The target is the medium/long-chain acyl-CoA thioesterase YigI from Bacillales.

Target sequence: MIDAKLLDVRKKFEDSPYFQFLGIEILSFEEGNVETKLQVKEDFMNTNGTLHGGVHASMIDFVMGMTIVSKTKIKCNTMNLNIHYIKPVLTGDIFAKGFIVHEGYKTIVVEGILYDKEGELIAKGSGTFKLMRGK

Starting nanobody, numbered sequentially along the chain: EVQLVESGGGLVQPGGSLRLSCAASGFTFWYYLMSWVRQAPGKGLEWIGKILSEYLIVYNPSLKSLVTISRDNSKNTLYLQMNSLRAEDTATYYCATANLFLSFSGMEYWGQGTTVTVSS

Predicted structure:
Amino acid sequence: MIDAKLLDVRKKFEDSPYFQFLGIEILSFEEGNVETKLQVKEDFMNTNGTLHGGVHASMIDFVMGMTIVSKTKIKCNTMNLNIHYIKPVLTGDIFAKGFIVHEGYKTIVVEGILYDKEGELIAKGSGTFKLMRGK
Amino acid sequence: EVQLVESGGGLVQPGGSLRLSCAASGFTFWYYLMSWVRQAPGKGLEWIGKILSEYLIVYNPSLKSLVTISRDNSKNTLYLQMNSLRAEDTATYYCATANLFLSFSGMEYWGQGTTVTVSS
Repeated sequence: MIDAKLLDVRKKFEDSPYFQFLGIEILSFEEGNVETKLQVKEDFMNTNGTLHGGVHASMIDFVMGMTIVSKTKIKCNTMNLNIHYIKPVLTGDIFAKGFIVHEGYKTIVVEGILYDKEGELIAKGSGTFKLMRGK
Repeated sequence: EVQLVESGGGLVQPGGSLRLSCAASGFTFWYYLMSWVRQAPGKGLEWIGKILSEYLIVYNPSLKSLVTISRDNSKNTLYLQMNSLRAEDTATYYCATANLFLSFSGMEYWGQGTTVTVSS
């Protein structure tokens, strides 16, 4: 049986205008286990002809927040995001997955990775998120 | 601590099929890249494939048509389905894993292996 609250949370992310603009596709949306995909588009390129670093950051931030809300069902805000860019992206699909490292009462530490279809690491990130408890 | 225990090996006739399992414990299973590796008698290690999720499965091209890797995160179990087995598939089969955030250059933990013998 699919959790009705989990479906509601998923839909709120899918309805987000920025999520739709990037074209992020949810591949898996389970409690604490979220995986997404993005098809690289020409419009996303930097002046050097590789994927703009802001796209990496957006995918990682989304997958981290989605992972948190998929487990807690509580809205969250990014407090910080640190990203290490490992290799440039020119074309093809890229994938993101998030991992909760520490779940505190108000604060959650999350890690995220971007990878290509061959399983090679594109970028990795860490972040701290604030849970918006009670309102 | 981290444990990987393979099972399902045994004697099988040529053309037969076999499903191997790897039971994992001591870590958050879905955070880890899981791999199958085999070693035929008197030979070196041969990588079979790796899996992070159903959307990231990469196979050794020479074995791709013979094997299917899957994982069941609810049971902390990795699977290797092998079909149309041949005598050259006789080997000890290992599962192995690494944490993607701590190491990416090699497998950090290994099981003890399960032996498959393909013989008429």

All structures and changes in binding described here come from computation, not from measurement.

## Y31N

Tyr31, in the binder's CDR1, rests against target Phe99 and hydrogen bonds to the backbone of target Ile100. Replacing it with asparagine is computed to be favorable, and Y31N enters the parent sequence. Asn31 keeps the Phe99 contact but gives up the hydrogen bond. The contacts alone do not explain the gain, though a small polar side chain may fit here more easily than a ring.

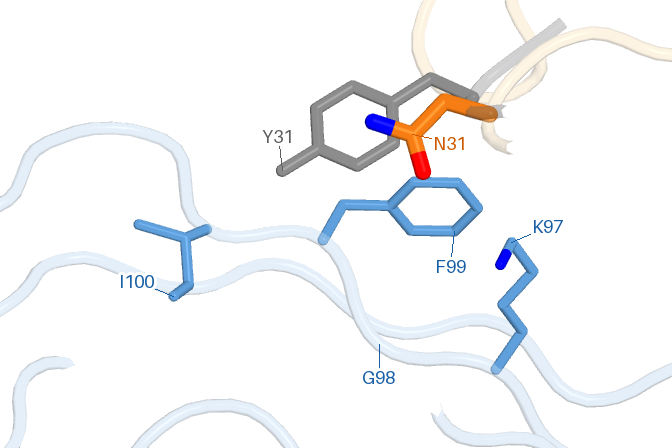
Y31N, with the old side chain in gray, the new one in orange, and target Lys97, Gly98, Phe99 and Ile100 in blue. These views use one predicted model apiece and draw its polar contacts as dashes; only those that persist from model to model count as bonds in the text.

## Y55R

In CDR2, binder Tyr55 lies against target Leu27 and hydrogen bonds to its backbone. The arginine variant is computed to be unfavorable, so tyrosine stays. Arg55 only grazes Leu27 and lacks the hydrogen bond, suggesting that a flexible, charged chain cannot stand in for the ring and its hydroxyl.

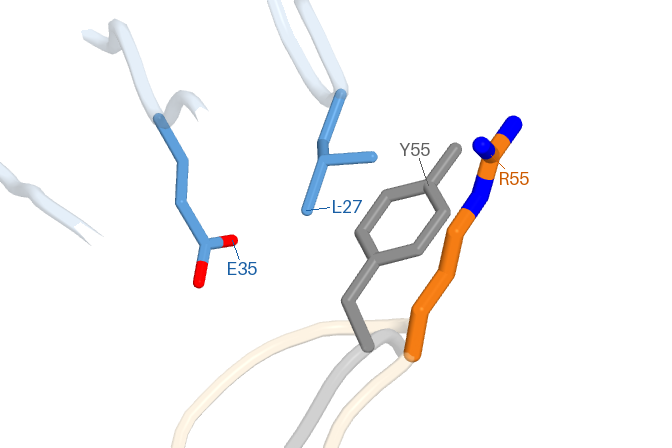
Y55R beside target Leu27 and Glu35.

## N31F

This variant puts phenylalanine in place of binder Asn31, which touches target Phe99. It is computed to be strongly unfavorable, and the parent sequence keeps Asn31. No reliable binding pose emerges. Both aromatic residues rank below asparagine here, so a bulky ring probably suits the site poorly.

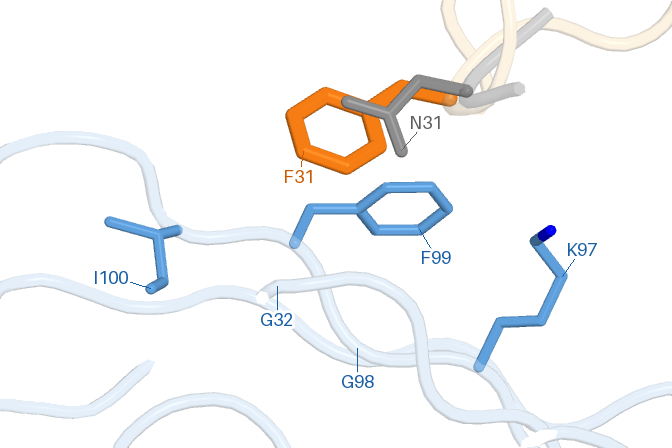
N31F with target Gly32 and the stretch from Lys97 to Ile100.

## F101L

Binder Phe101, in CDR3, contacts target Phe99 and Glu111, while its backbone hydrogen bonds to target Lys124. Leucine at this position is computed to be neutral and is not adopted. Leu101 just brushes Lys124, and binder Leu56 loses its contact with target Lys117. The ring's contacts appear to contribute little in this parent sequence.

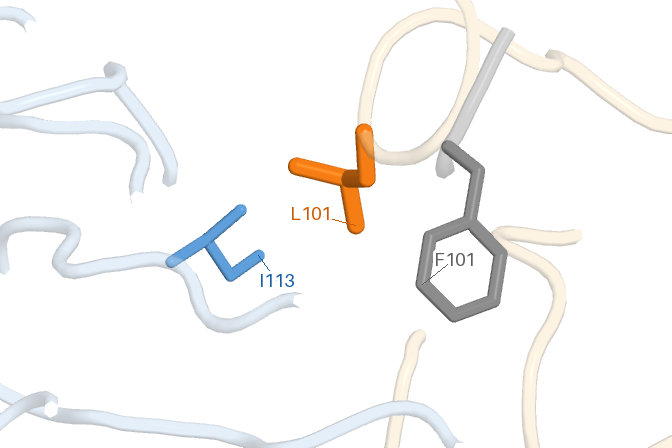
F101L near target Ile113, with the old binder superimposed on the new pose.

## L52H

Histidine replaces binder Leu52, a CDR2 residue lying against target Lys97 and Tyr115. The change is computed to be unfavorable, and leucine is retained. His52 still meets Tyr115 but trades Lys97 for target Gly119. A rigid, polar ring may be a poorer partner for the tyrosine than an aliphatic chain.

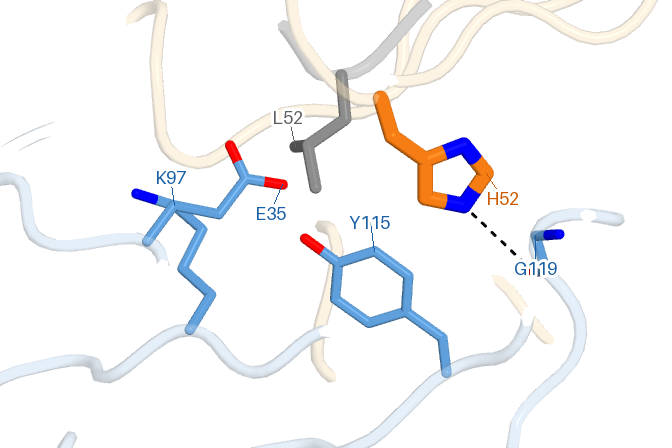
L52H among target Glu35, Lys97, Tyr115 and Gly119.

## L52G

L52G removes the side chain with which binder Leu52 reaches target Lys97 and Tyr115. Computed to be unfavorable, it leaves the parent sequence unchanged. The complex cannot be modelled with confidence, but lost nonpolar contact and a looser CDR2 backbone are plausible causes.

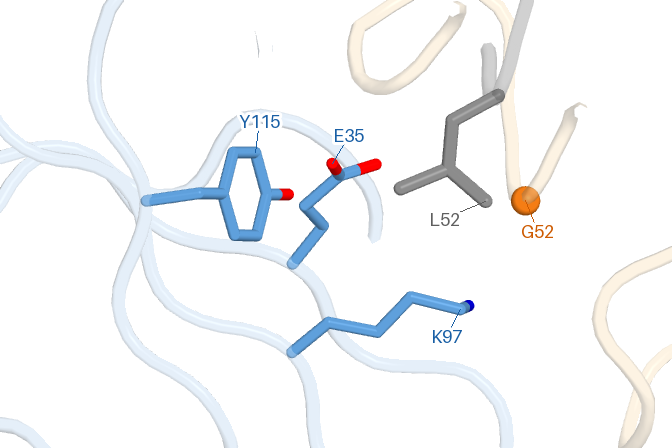
L52G with target Glu35, Lys97 and Tyr115.

## W30R

Binder Trp30, in CDR1, sits against target Asn33. Its replacement by arginine is computed to be unfavorable and is dropped. Arg30 still touches Asn33, and binder Phe104 gains a contact with target Ile86, so no lost partner accounts for the result. The broad indole may simply cover this spot better.

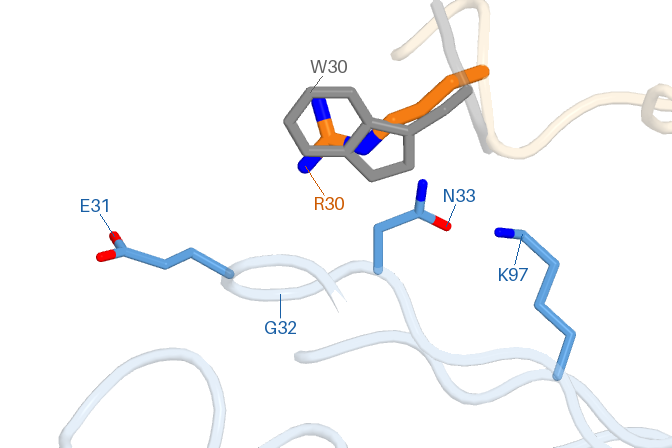
W30R near target Glu31, Gly32, Asn33 and Lys97.

## K50V

Here valine replaces binder Lys50, a CDR2 residue that forms a salt bridge with target Glu120. The effect is computed to be strongly unfavorable, and Lys50 remains. The variant has no dependable pose. Valine is short and uncharged, so the likely cost is the pairing with the acidic target loop that carries Glu118 and Glu120.

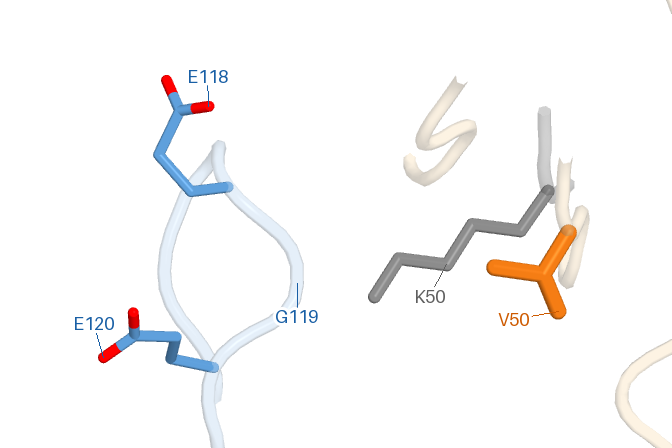
K50V next to target Glu118, Gly119 and Glu120.

## F101V

F101V exchanges the binder ring that touches target Phe99 and Glu111 for a small branched side chain. This is computed to be neutral, and the parent sequence keeps phenylalanine. Binder Val101 holds the Phe99 contact and the backbone hydrogen bond to target Lys124, which may be enough. The Glu111 contact disappears, as does the one between binder Leu56 and target Lys117.

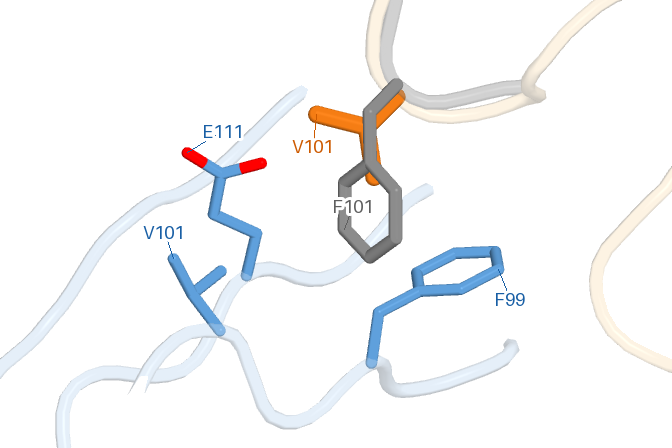
F101V with the target's Phe99, Val101 and Glu111.

## F101T

Threonine brings a hydroxyl to the place where binder Phe101 meets target Phe99 and Glu111. Binding is computed to be essentially unchanged, and the replacement is not carried forward. Thr101 retains only the backbone hydrogen bond to target Lys124. That bond needs no particular side chain, which may explain the tolerance.

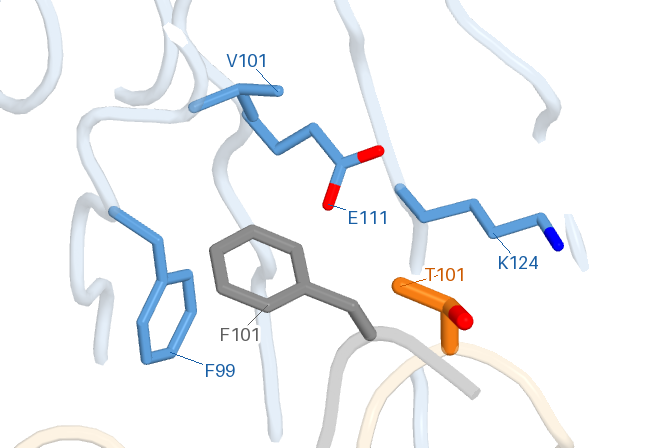
F101T with the target's Phe99, Val101, Glu111 and Lys124.

## L52M

Binder Leu52, in contact with target Lys97 and Tyr115, becomes methionine. The variant is computed to be favorable and takes over as the parent sequence. Met52 lies against target Tyr115 and Gly119, while binder Leu100 loses touch with target Ile113. Histidine reaches the same partners yet ranks below leucine, so the gain probably reflects how a nonpolar chain fits against them.

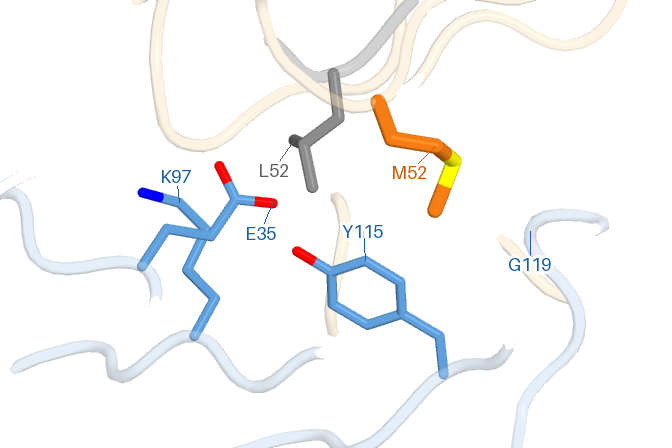
L52M among target Glu35, Lys97, Tyr115 and Gly119.

## V58E

Val58, in the binder's CDR2, rests on target Glu118. Glutamate in its place is computed to be strongly unfavorable, so valine stays. No trustworthy pose is available to inspect. A negative charge beside target Glu118 and Glu120 would be expected to repel that loop.

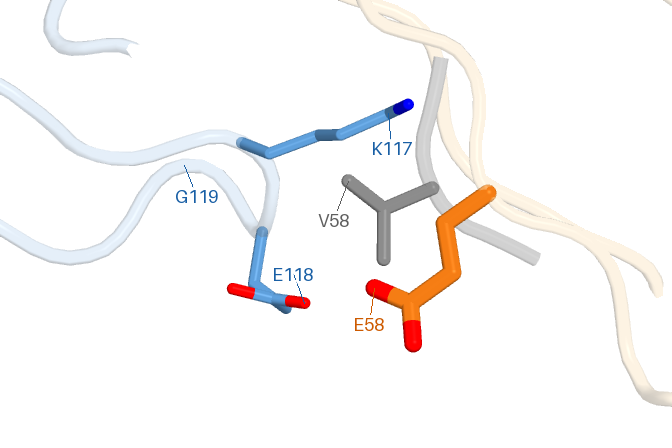
V58E beside target Lys117, Glu118 and Gly119.

## S53M

Methionine replaces binder Ser53, which hydrogen bonds from CDR2 to target Glu35. The replacement is computed to be unfavorable and is set aside. Met53 spreads over target Glu35, Phe95, Ala96, Lys97 and Tyr115. The backbones of binder Glu54 and Leu100 gain hydrogen bonds to Glu35 and Tyr115 respectively, and Leu100 also leans on Tyr115.

However, the serine's hydrogen bond is gone, along with the one from binder Tyr55 to the backbone of target Leu27. The larger side chain may shift the loop away from polar interactions worth more than the added contacts.

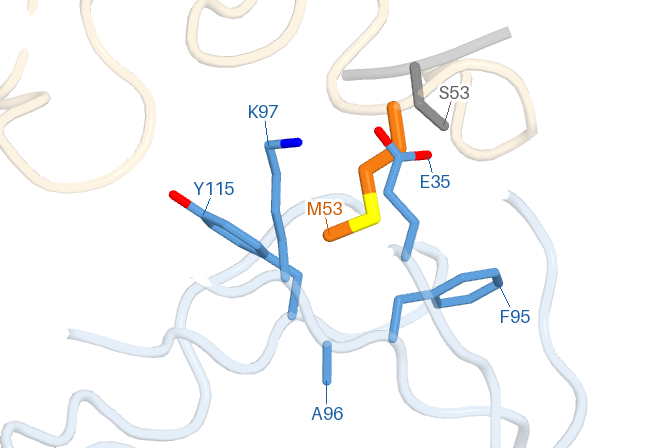
S53M with target Glu35, Phe95, Ala96, Lys97 and Tyr115.

## L100D

In CDR3, binder Leu100 lies across target Lys97 and Phe99. The aspartate variant is computed to be strongly unfavorable, and the parent sequence stands. Its placement on the target is uncertain. Although Lys97 offers a positive charge, the site probably needs a nonpolar partner for the lysine's carbon chain and the Phe99 ring, where burying a carboxylate would be costly.

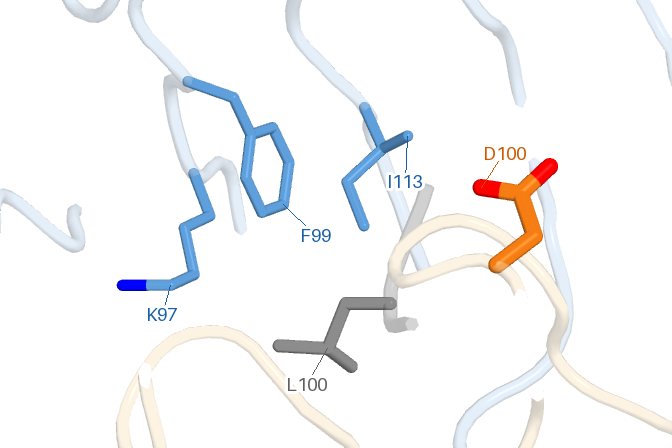
L100D near target Lys97, Phe99 and Ile113, with the variant superimposed on the earlier design's pose.

## L56V

L56V shortens a binder CDR2 side chain that touches target Phe95, Tyr115 and Lys117. It is computed to be favorable and joins the parent sequence. Val56 keeps both aromatic partners but does not reach Lys117 in this model. A compact, less flexible side chain may settle more neatly against the rings.

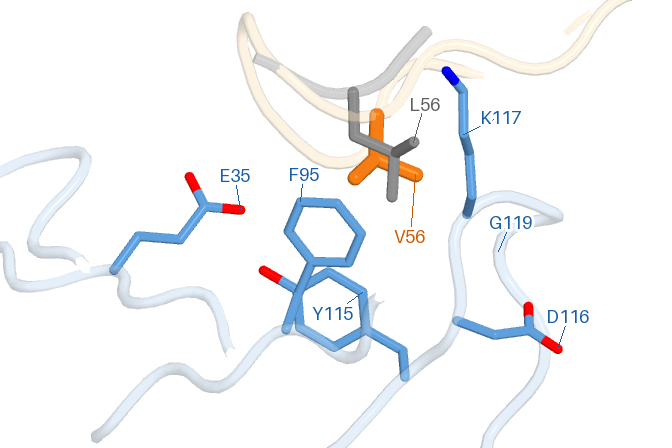
L56V among target Glu35, Phe95, Tyr115, Asp116, Lys117 and Gly119.

## F101G

In the current parent sequence, binder Phe101 contacts target Phe99, Glu111, Gly112, Ile113 and Lys124. Reducing it to glycine is computed to be unfavorable, so phenylalanine remains. Gly101 keeps only the backbone hydrogen bond to Lys124, and binder Phe104 loses contact with target Glu120. Threonine is neutral with the same lone bond, albeit in an earlier parent sequence, so glycine's flexibility may be the problem.

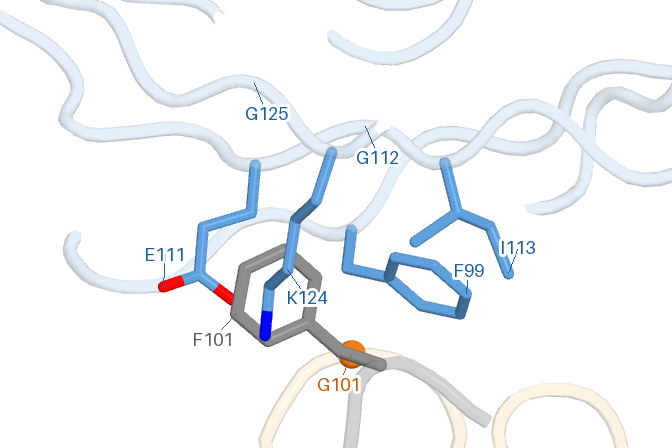
F101G with target Phe99, Glu111, Gly112, Ile113, Lys124 and Gly125.

## V56Y

Tyrosine replaces binder Val56, which sits against target Phe95 and Tyr115. The result is computed to be strongly unfavorable, and Val56 is kept. The prediction gives no convincing bound arrangement. Taken with valine's advantage over leucine, this suggests a space too tight for an aromatic ring.

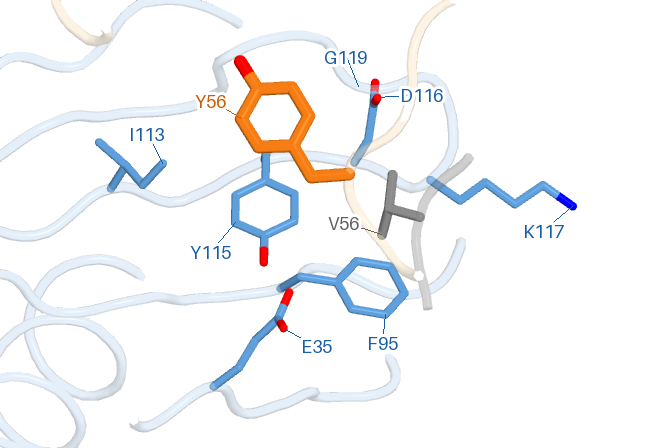
V56Y amid target residues including Phe95, Ile113, Tyr115 and Lys117.

## M52I

Binder Met52 now touches only target Tyr115. Isoleucine here is computed to be favorable, and the variant becomes the parent sequence. Ile52 contacts both Tyr115 and target Gly119. In the binder's CDR3, Leu100 regains target Ile113, and Phe104 picks up Ile113 and Tyr115. The branched, nonpolar side chain may help CDR2 and CDR3 seat together.

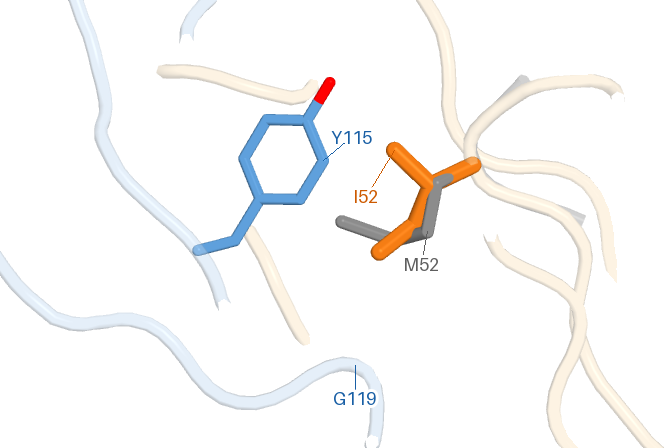
M52I against target Tyr115 and Gly119.

## Final design and target preferences

The best design overall is Y31N+L52I+L56V relative to the start. The combination is computed to be strongly favorable, and its interface is predicted with confidence.

Final sequence: EVQLVESGGGLVQPGGSLRLSCAASGFTFWNYLMSWVRQAPGKGLEWIGKIISEYVIVYNPSLKSLVTISRDNSKNTLYLQMNSLRAEDTATYYCATANLFLSFSGMEYWGQGTTVTVSS

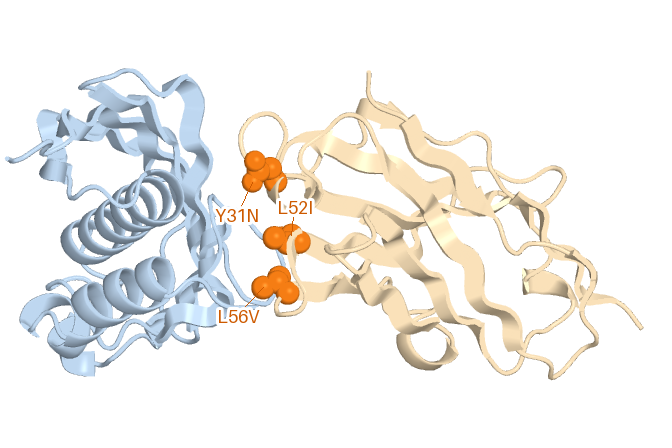
The whole final complex, with the target in pale blue, the binder in pale orange and the side chains of Y31N+L52I+L56V as orange spheres.

The predictions favor aliphatic side chains over the target strands bearing Phe95, Lys97, Phe99, Ile113 and Tyr115. Among the binder residues tried, that means isoleucine at 52, valine at 56 and leucine at 100. Binder Phe104 also covers Ile113, Tyr115 and the adjoining loop, although no variant tests it.

Around this patch, the predictions favor binder Trp30 against target Asn33 and a small binder Asn31 against target Phe99. The binder's Ser53 and Tyr55 supply hydrogen bonds to target Glu35 and the backbone of target Leu27, respectively. At the target's acidic loop, the preference is for binder Val58 and Lys50, although in the final model the lysine bonds to the backbone of target Gly119 rather than pairing with Glu120. Binder position 101 is permissive, with phenylalanine, leucine, valine and threonine ranking alike.

The largest predicted penalties come from acidic residues at binder positions 58 and 100, valine at 50, phenylalanine at 31 and tyrosine at 56. The predictions also argue against glycine at 52 or 101, histidine at 52, arginine at 30 or 55, and methionine at 53, despite the extra contacts that methionine makes.